Q: The target is ribonuclease HII from Microcystis aeruginosa: MSAEPLIAGVDEVGRGALFGPVVAAVVVTVPSGFARLWELGVKDSKQLSPQKRQKLSRQIQRDFVCRIGYATVKEIDRLNIFHASLLAMSRAIGKLPLSPSLCWVDGKHIIKDLSIPQKAVIQGDQQSPVIAAASIVAKVWRDDLITRWHRRYPDYGLARHKGYGTAQHLEAIGNYGLTSQHRLSFSPCQPRLEHDCRTICPRVIEIS

The starting design is a 67-residue minibinder: QIDYDELFEKFIKEHLSPDASDEEAVDLFQLYFFVNYGDEVDLDEEEEEELLRRFLAFWREYKRQQQ

In silico complex, binder last:
């Protein structure tokens, strides 16, 4: 008898948002399960309505082992968004009930201090069915969280923009201020000079 | 069945700064609960709001006892 190796795919969402945590998901299957993920349509998920994407995420979570990890706004501000994203991914993997043989990580970088063999996959959501599935699960999960927080922060338009820096969100910050879930280290959430002294009052440089 | 008082106390001790605002504490609890119990407990909007109110009351009492 031969057992197929368990392969994990990891991706994060919310890296560019002004509001809320960065969220990662991990999806695990064996290579014979990759065709099933492709057949579910994980590669074309951006073409789906939000309701169909949510249904797809539930189906992935029903049929495959999935876990969620996150890094808080305070962790983002303390560590920066790059390291906070890796922390969220590490936390998702750490919740797995079993250890995968290999972890495919979306992006250019592997996760520091992870004992599982890793492979960084640039544009992994286009090339790996487990990364594509993880992208969907993370996206749907984070969108649901932010929509729940819209009920407590109704003035910011969170249900529409999911915390990203749209004109609506920036206007709301100006009118109503920041919440505890705004990322203070991100440029739009820092004090701005309202006078035209651009040559002698340099702006705070955003660090990503 | 979840013992919410035990859950609240565990969360506060392991994941909250003593200086956390009420707003921050509720948000972080909601995030923690959703991640760790969202698959086990399917709360509708009203049930979730009641849980958060219960947590907030517990957190305020916890802070009072720490004086």
């Amino acid at each position: 008898m031969s057992a197929e190796p368990l392969i994990a795919g990891v991706d994060e969402v919310g890296r560019g948002a002004l509001f809320g945590p960065v969220v990662a998901a991990v999806v695990v299957t064996v290579p014979s399960g990759f065709a099933r993920l492709w057949e579910l349509g994980v590669k074309d998920s951006k073409q789906l309505s939000p309701q169909k994407r949510q249904k797809l995420s539930r189906q992935i979570q029903r049929d495959f082992v999935c876990r969620i990890g996150y890094a808080t706004v305070k962790e983002i501000d303390r560590l920066n968004i790059f390291h906070a994203s890796l922390l969220a991914m590490s936390r998702a993997i750490g919740k797995l009930p079993l250890s995968p043989s290999l972890c495919w990580v979306d992006g250019k970088h592997i996760i520091k201090d992870l004992s599982i063999p890793q492979k960084a996959v640039i544009q992994g959501d286009q090339q790996s069915p487990v990364i594509a599935a993880a992208s969907i699960v993370a996206k749907v999960w984070r969108d649901d969280l932010i929509t729940r927080w819209h009920r407590r922060y109704p003035d910011y338009g969170l249900a529409r923009h999911k915390g990203y820096g749209t004109a609506q969100h920036l206007e709301a910050i100006g009118n109503y201020g920041l919440t505890s879930q705004h990322r203070l280290s991100f440029s739009p959430c820092q004090p701005r000079l309202e006078h035209d002294c651009r040559t002698i009052c340099p702006r705070v440089i955003e660090i990503s | 069945q979840i013992d919410y008082d035990e859950l609240f106390e565990k969360f506060i001790k392991e994941h909250l700064s003593p200086d956390a605002s009420d707003e921050e504490a509720v948000d972080l609890f909601q995030l923690y609960f959703f991640v760790n119990y969202g698959d086990e407990v399917d709360l509708d909007e009203e049930e979730e709001e009641e849980l958060l109110r219960r947590f907030l009351a517990f957190w305020r009492e916890y802070k009072r006892q720490q004086q």

Where do they meet?

A: The binder's second helix lies across a hydrophobic patch formed by target P21, Y70, W141 and L145, with basic target residues K74, R148, R151 and R152 nearby. Its third helix adds salt bridges. All structures and effects on binding here are computed, not measured, and reflect a model's assessment of the interface.

Q: What happens with D27→W and L52→Q in the binder?

A: The design ranks far worse. Binder D27 normally forms a salt bridge with target R152 and hydrogen bonds to target Y153 and S180, while binder L52 only grazes that arginine. The new design cannot be placed reliably, so its contacts are unknown. Losing the aspartate's polar network is a plausible cause, but the changes are not separated.

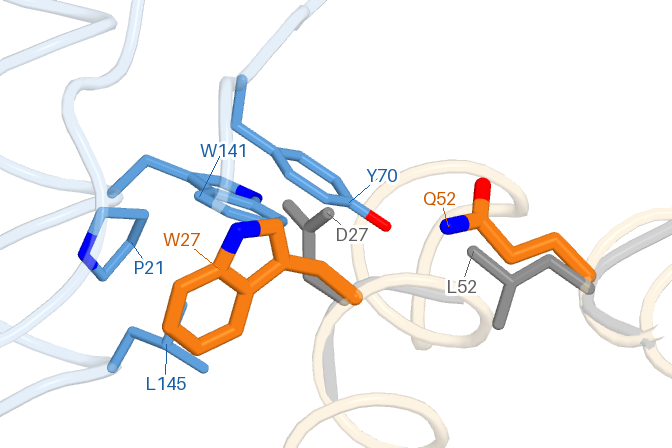
D27→W and L52→Q, with the old binder overlaid on the new pose, showing old side chains in gray, new ones in orange, and target P21, Y70, W141 and L145 in blue. Here and below, any dashes link polar atoms that lie close in one sampled model; only those that persist from model to model count as bonds in the text.

Q: What about F34→Q with V35→T?

A: Predicted binding is reduced. On the second helix, binder F34 rests against target W141, D144, L145 and R148, whereas glutamine offers just a hydrogen bond to R148. Threonine at 35 keeps target Y70 but trades W141 for I68 and K95. Together, these polar replacements probably leave the hydrophobic patch less well covered.

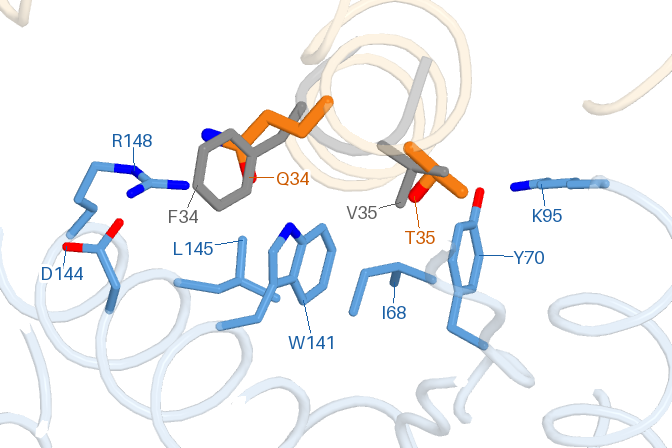
F34→Q and V35→T beside target I68, Y70, K95, W141, L145 and R148.

Q: And D27→Y with L31→V?

A: This pair underperforms badly in silico, with no dependable placement on the target. In the parent sequence, L31 nestles among target P21, Y70, W141 and L145. The shorter valine may not fill that space, and tyrosine removes the charge at binder position 27.

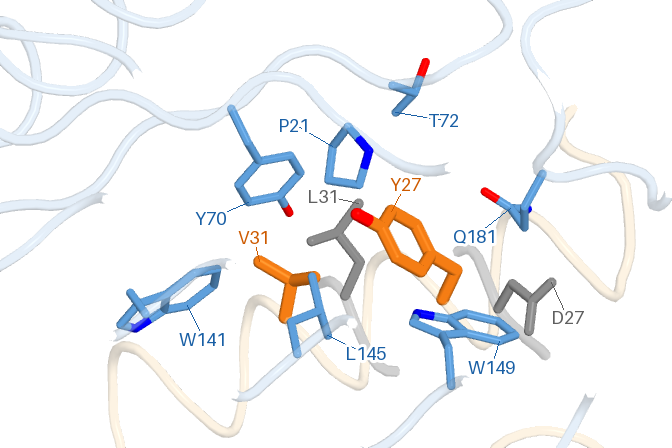
D27→Y and L31→V near target P21, Y70, W141, L145, W149 and Q181.

Q: How does Y32→T fare?

A: It ranks far worse. Binder Y32 only brushes target Y70, and threonine actually gains a hydrogen bond to it. Elsewhere, binder E23 loses a hydrogen bond to the backbone of target S180. The contacts do not readily explain so large a drop, though threonine's branched side chain may suit the second helix poorly.

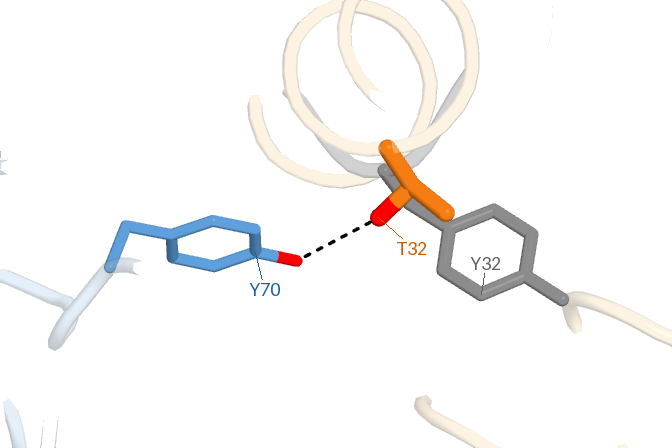
Y32→T next to target Y70.

Q: What does D27→Y do alone?

A: It reduces predicted binding. The tyrosine lies against target F19, W149, Y153 and Q181, but the aspartate's salt bridge and hydrogen bonds are gone. Bulk seems a poor substitute for charge here. The drop is smaller than with L31→V added, suggesting that the leucine matters too.

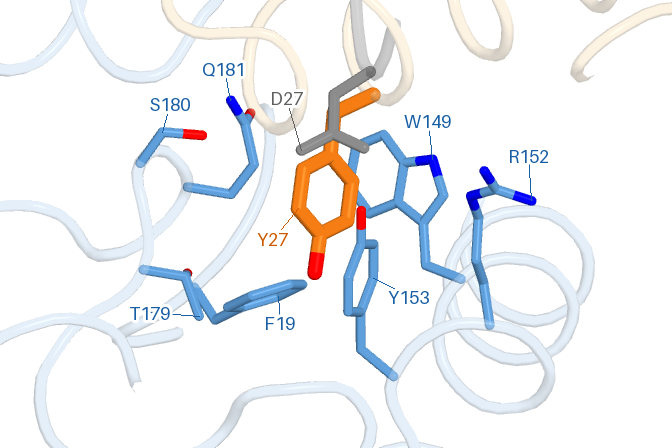
D27→Y among target F19, W149, R152, Y153, S180 and Q181.

Q: And its neighbor, L28→S?

A: That design ranks worse. Leucine sits against target T72, while serine finds no lasting partner, probably because it is too short. Binder E23 also exchanges a hydrogen bond to target S180 for contacts with target R203 and I205. The starting design remains the parent sequence.

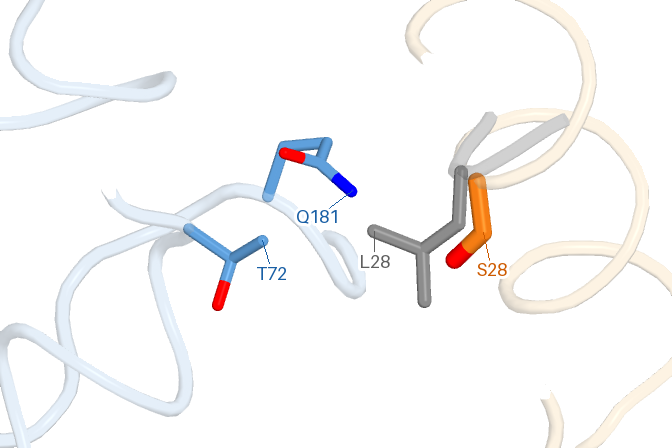
L28→S with target T72 and Q181.

Q: What comes of Y32→H with E49→D?

A: Predicted binding is slightly improved, and both changes enter the parent sequence. Histidine, like tyrosine, hardly meets target Y70. On the third helix, binder E49 only skims target R151, but aspartate forms a salt bridge with it and touches target I207, as binder R53 now does too. These contacts may account for the gain, although neither change is tested alone.

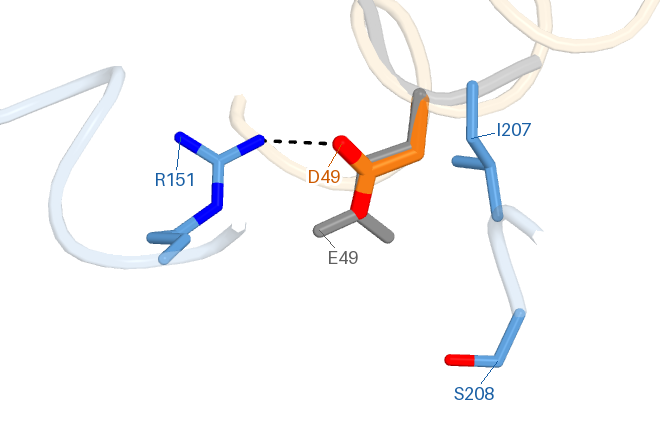
E49→D beside target R151, I207 and S208.

Q: How about A20→T and V35→A?

A: The design outperforms the parent sequence in silico and replaces it. Binder position 20, in a loop, has no stable target contact either way. Alanine at 35 retains target Y70 and W141 and adds I68. Binder L31 now reaches target W149, and the backbone of binder H32 hydrogen bonds to target Y70. A small, helix-friendly residue may let the helix settle better, but the loop change could also contribute.

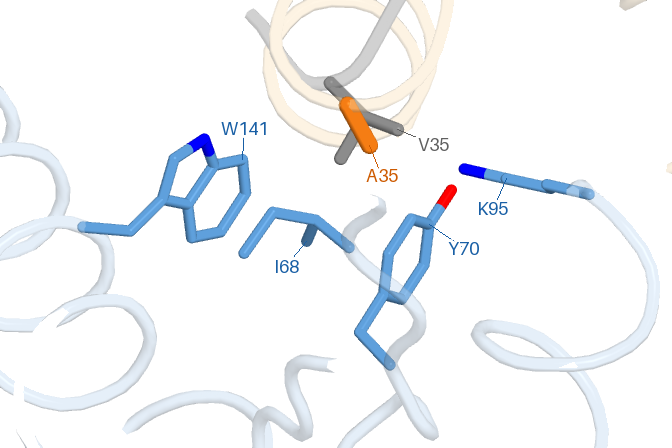
V35→A with target I68, Y70, K95 and W141.

Q: What does H32→M do?

A: It ranks slightly better and is carried forward. Methionine makes only glancing contact with target Y70, and the backbone hydrogen bond disappears. Meanwhile, binder E23 swaps a hydrogen bond to the backbone of target R203 for a salt bridge with that residue. Any benefit looks indirect.

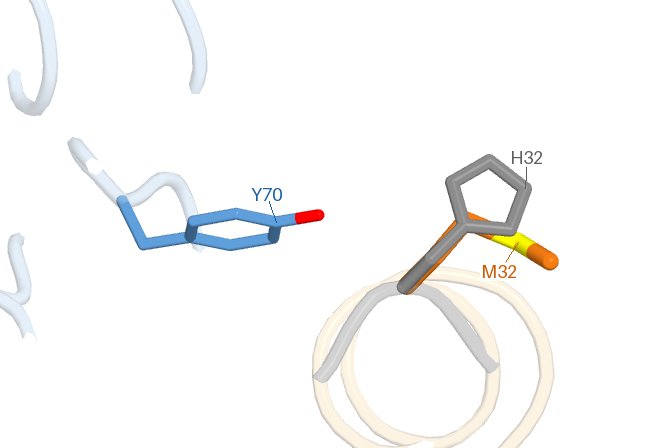
H32→M next to target Y70.

Q: And M32→H together with D42→G?

A: Predicted binding is essentially unchanged, so the parent sequence stays. Binder position 32 still grazes target Y70, and loop position 42 has no persistent partner before or after. Binder E23 loses its salt bridge to target R203 at no clear cost, which suggests that methionine's advantage is marginal.

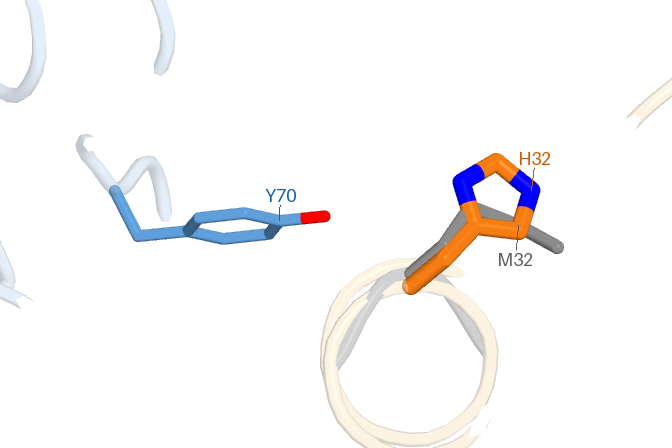
M32→H next to target Y70.

Q: What if M32→Y and D49→E restore the starting residues there?

A: The design ranks about level, and neither change is kept. Tyrosine scarcely contacts target Y70. Glutamate maintains the salt bridge to target R151, though it gives up target I207. Either acid appears workable at binder position 49, so the earlier small gains deserve caution.

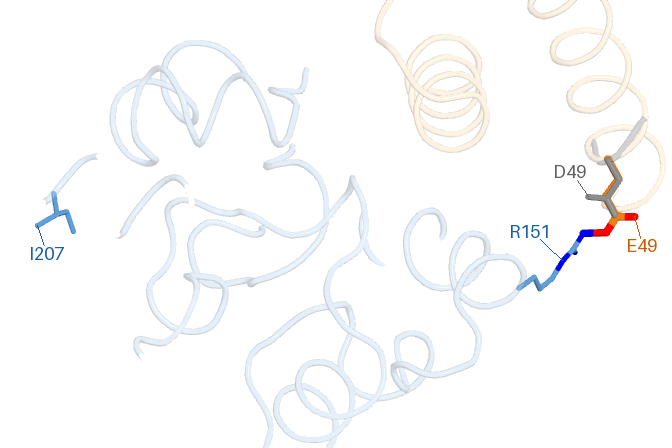
D49→E beside target R151 and I207.

Q: How do Q30→H and M32→H fare?

A: They roughly match the parent sequence in silico and are not adopted. Histidine at 30 preserves glutamine's hydrogen bonds to target W149 and R152 and adds contact with target R148. Binder position 32 stays peripheral, while binder E23 loses hydrogen bonds to target S180. The preserved bonding at 30 may explain the tolerance.

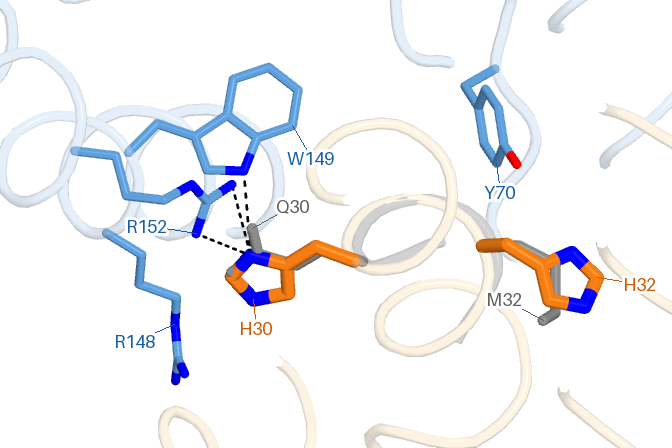
Q30→H and M32→H with target Y70, R148, W149 and R152.

Q: What about E24→Y with R53→W?

A: Predicted binding is reduced. Tyrosine at 24 lies against target V73, K74, S180 and Q181 but cannot keep glutamate's salt bridge to K74. Tryptophan at 53 still touches target I207, but replaces arginine's hydrogen bonds to the target backbone at I207 and S208 with one at E206. Either loss could be responsible.

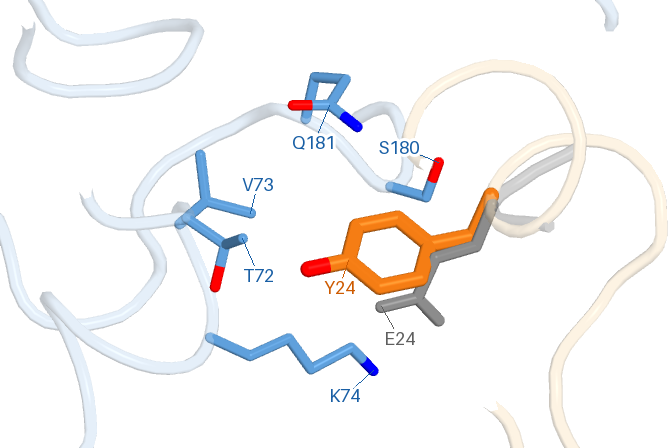
E24→Y among target T72, V73, K74, S180 and Q181.

Q: And E24→D with N36→Q?

A: The design ranks far worse. Aspartate keeps the salt bridge to target K74 and adds a hydrogen bond to target Q181. Glutamine loses asparagine's hydrogen bond to target K95, and binder E23 loses those to target S180. Both changes preserve chemistry while altering length, so reach may matter, but the blame cannot be assigned to either one.

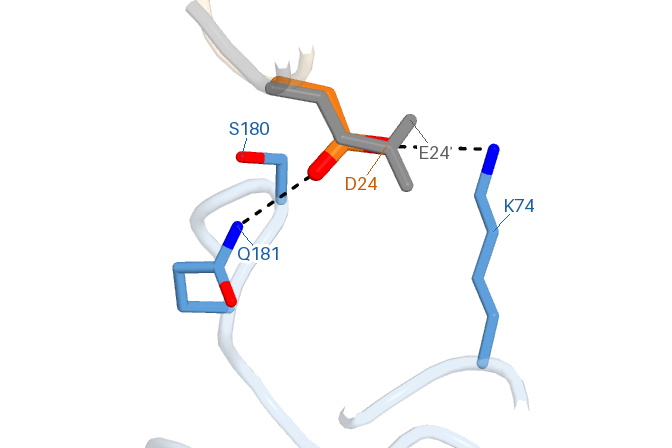
E24→D beside target K74, S180 and Q181.

Q: Which design ranks best overall?

A: The one carrying A20→T, Y32→M, V35→A and E49→D, which ranks far better than the start and has a confidently predicted interface: QIDYDELFEKFIKEHLSPDTSDEEAVDLFQLMFFANYGDEVDLDEEEEDELLRRFLAFWREYKRQQQ

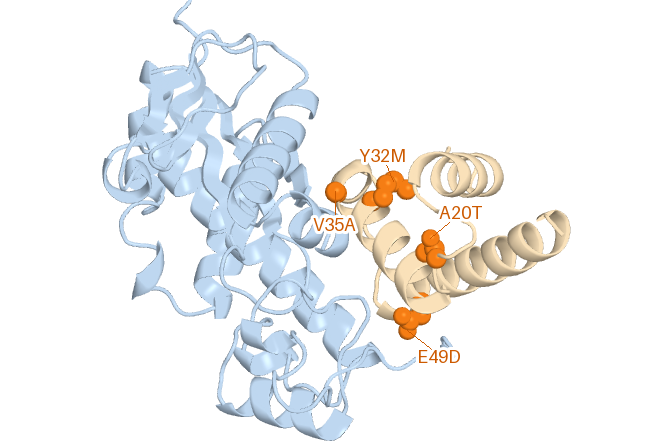
The final complex, with the target in pale blue, the binder in pale orange, and side chains that differ from the start as orange spheres.

Q: So what does this target want from a binder?

A: The predictions favor a hydrophobic helix face edged with acidic and polar residues. Binder L31, F34 and a small residue at 35 cover the patch around target W141, while binder L28 meets target T72. Binder E23, E24 and D27 pair with target R203, K74 and R152, respectively, and binder acids at 45, 48 and 49 engage target R148 and R151. Glutamine or histidine at binder position 30 supplies hydrogen bonds, as do binder N36 to target K95 and binder R53 to the target's C-terminal backbone.

Binder position 32 accepts methionine, histidine or tyrosine, but threonine is strongly disfavored. The predictions also argue against aromatics at 27 and serine at 28. With less certainty, because the changes come in pairs, they discourage valine at 31, polar residues at 34 and 35, aromatics at 24 and 53, and altered side-chain lengths at 24 and 36.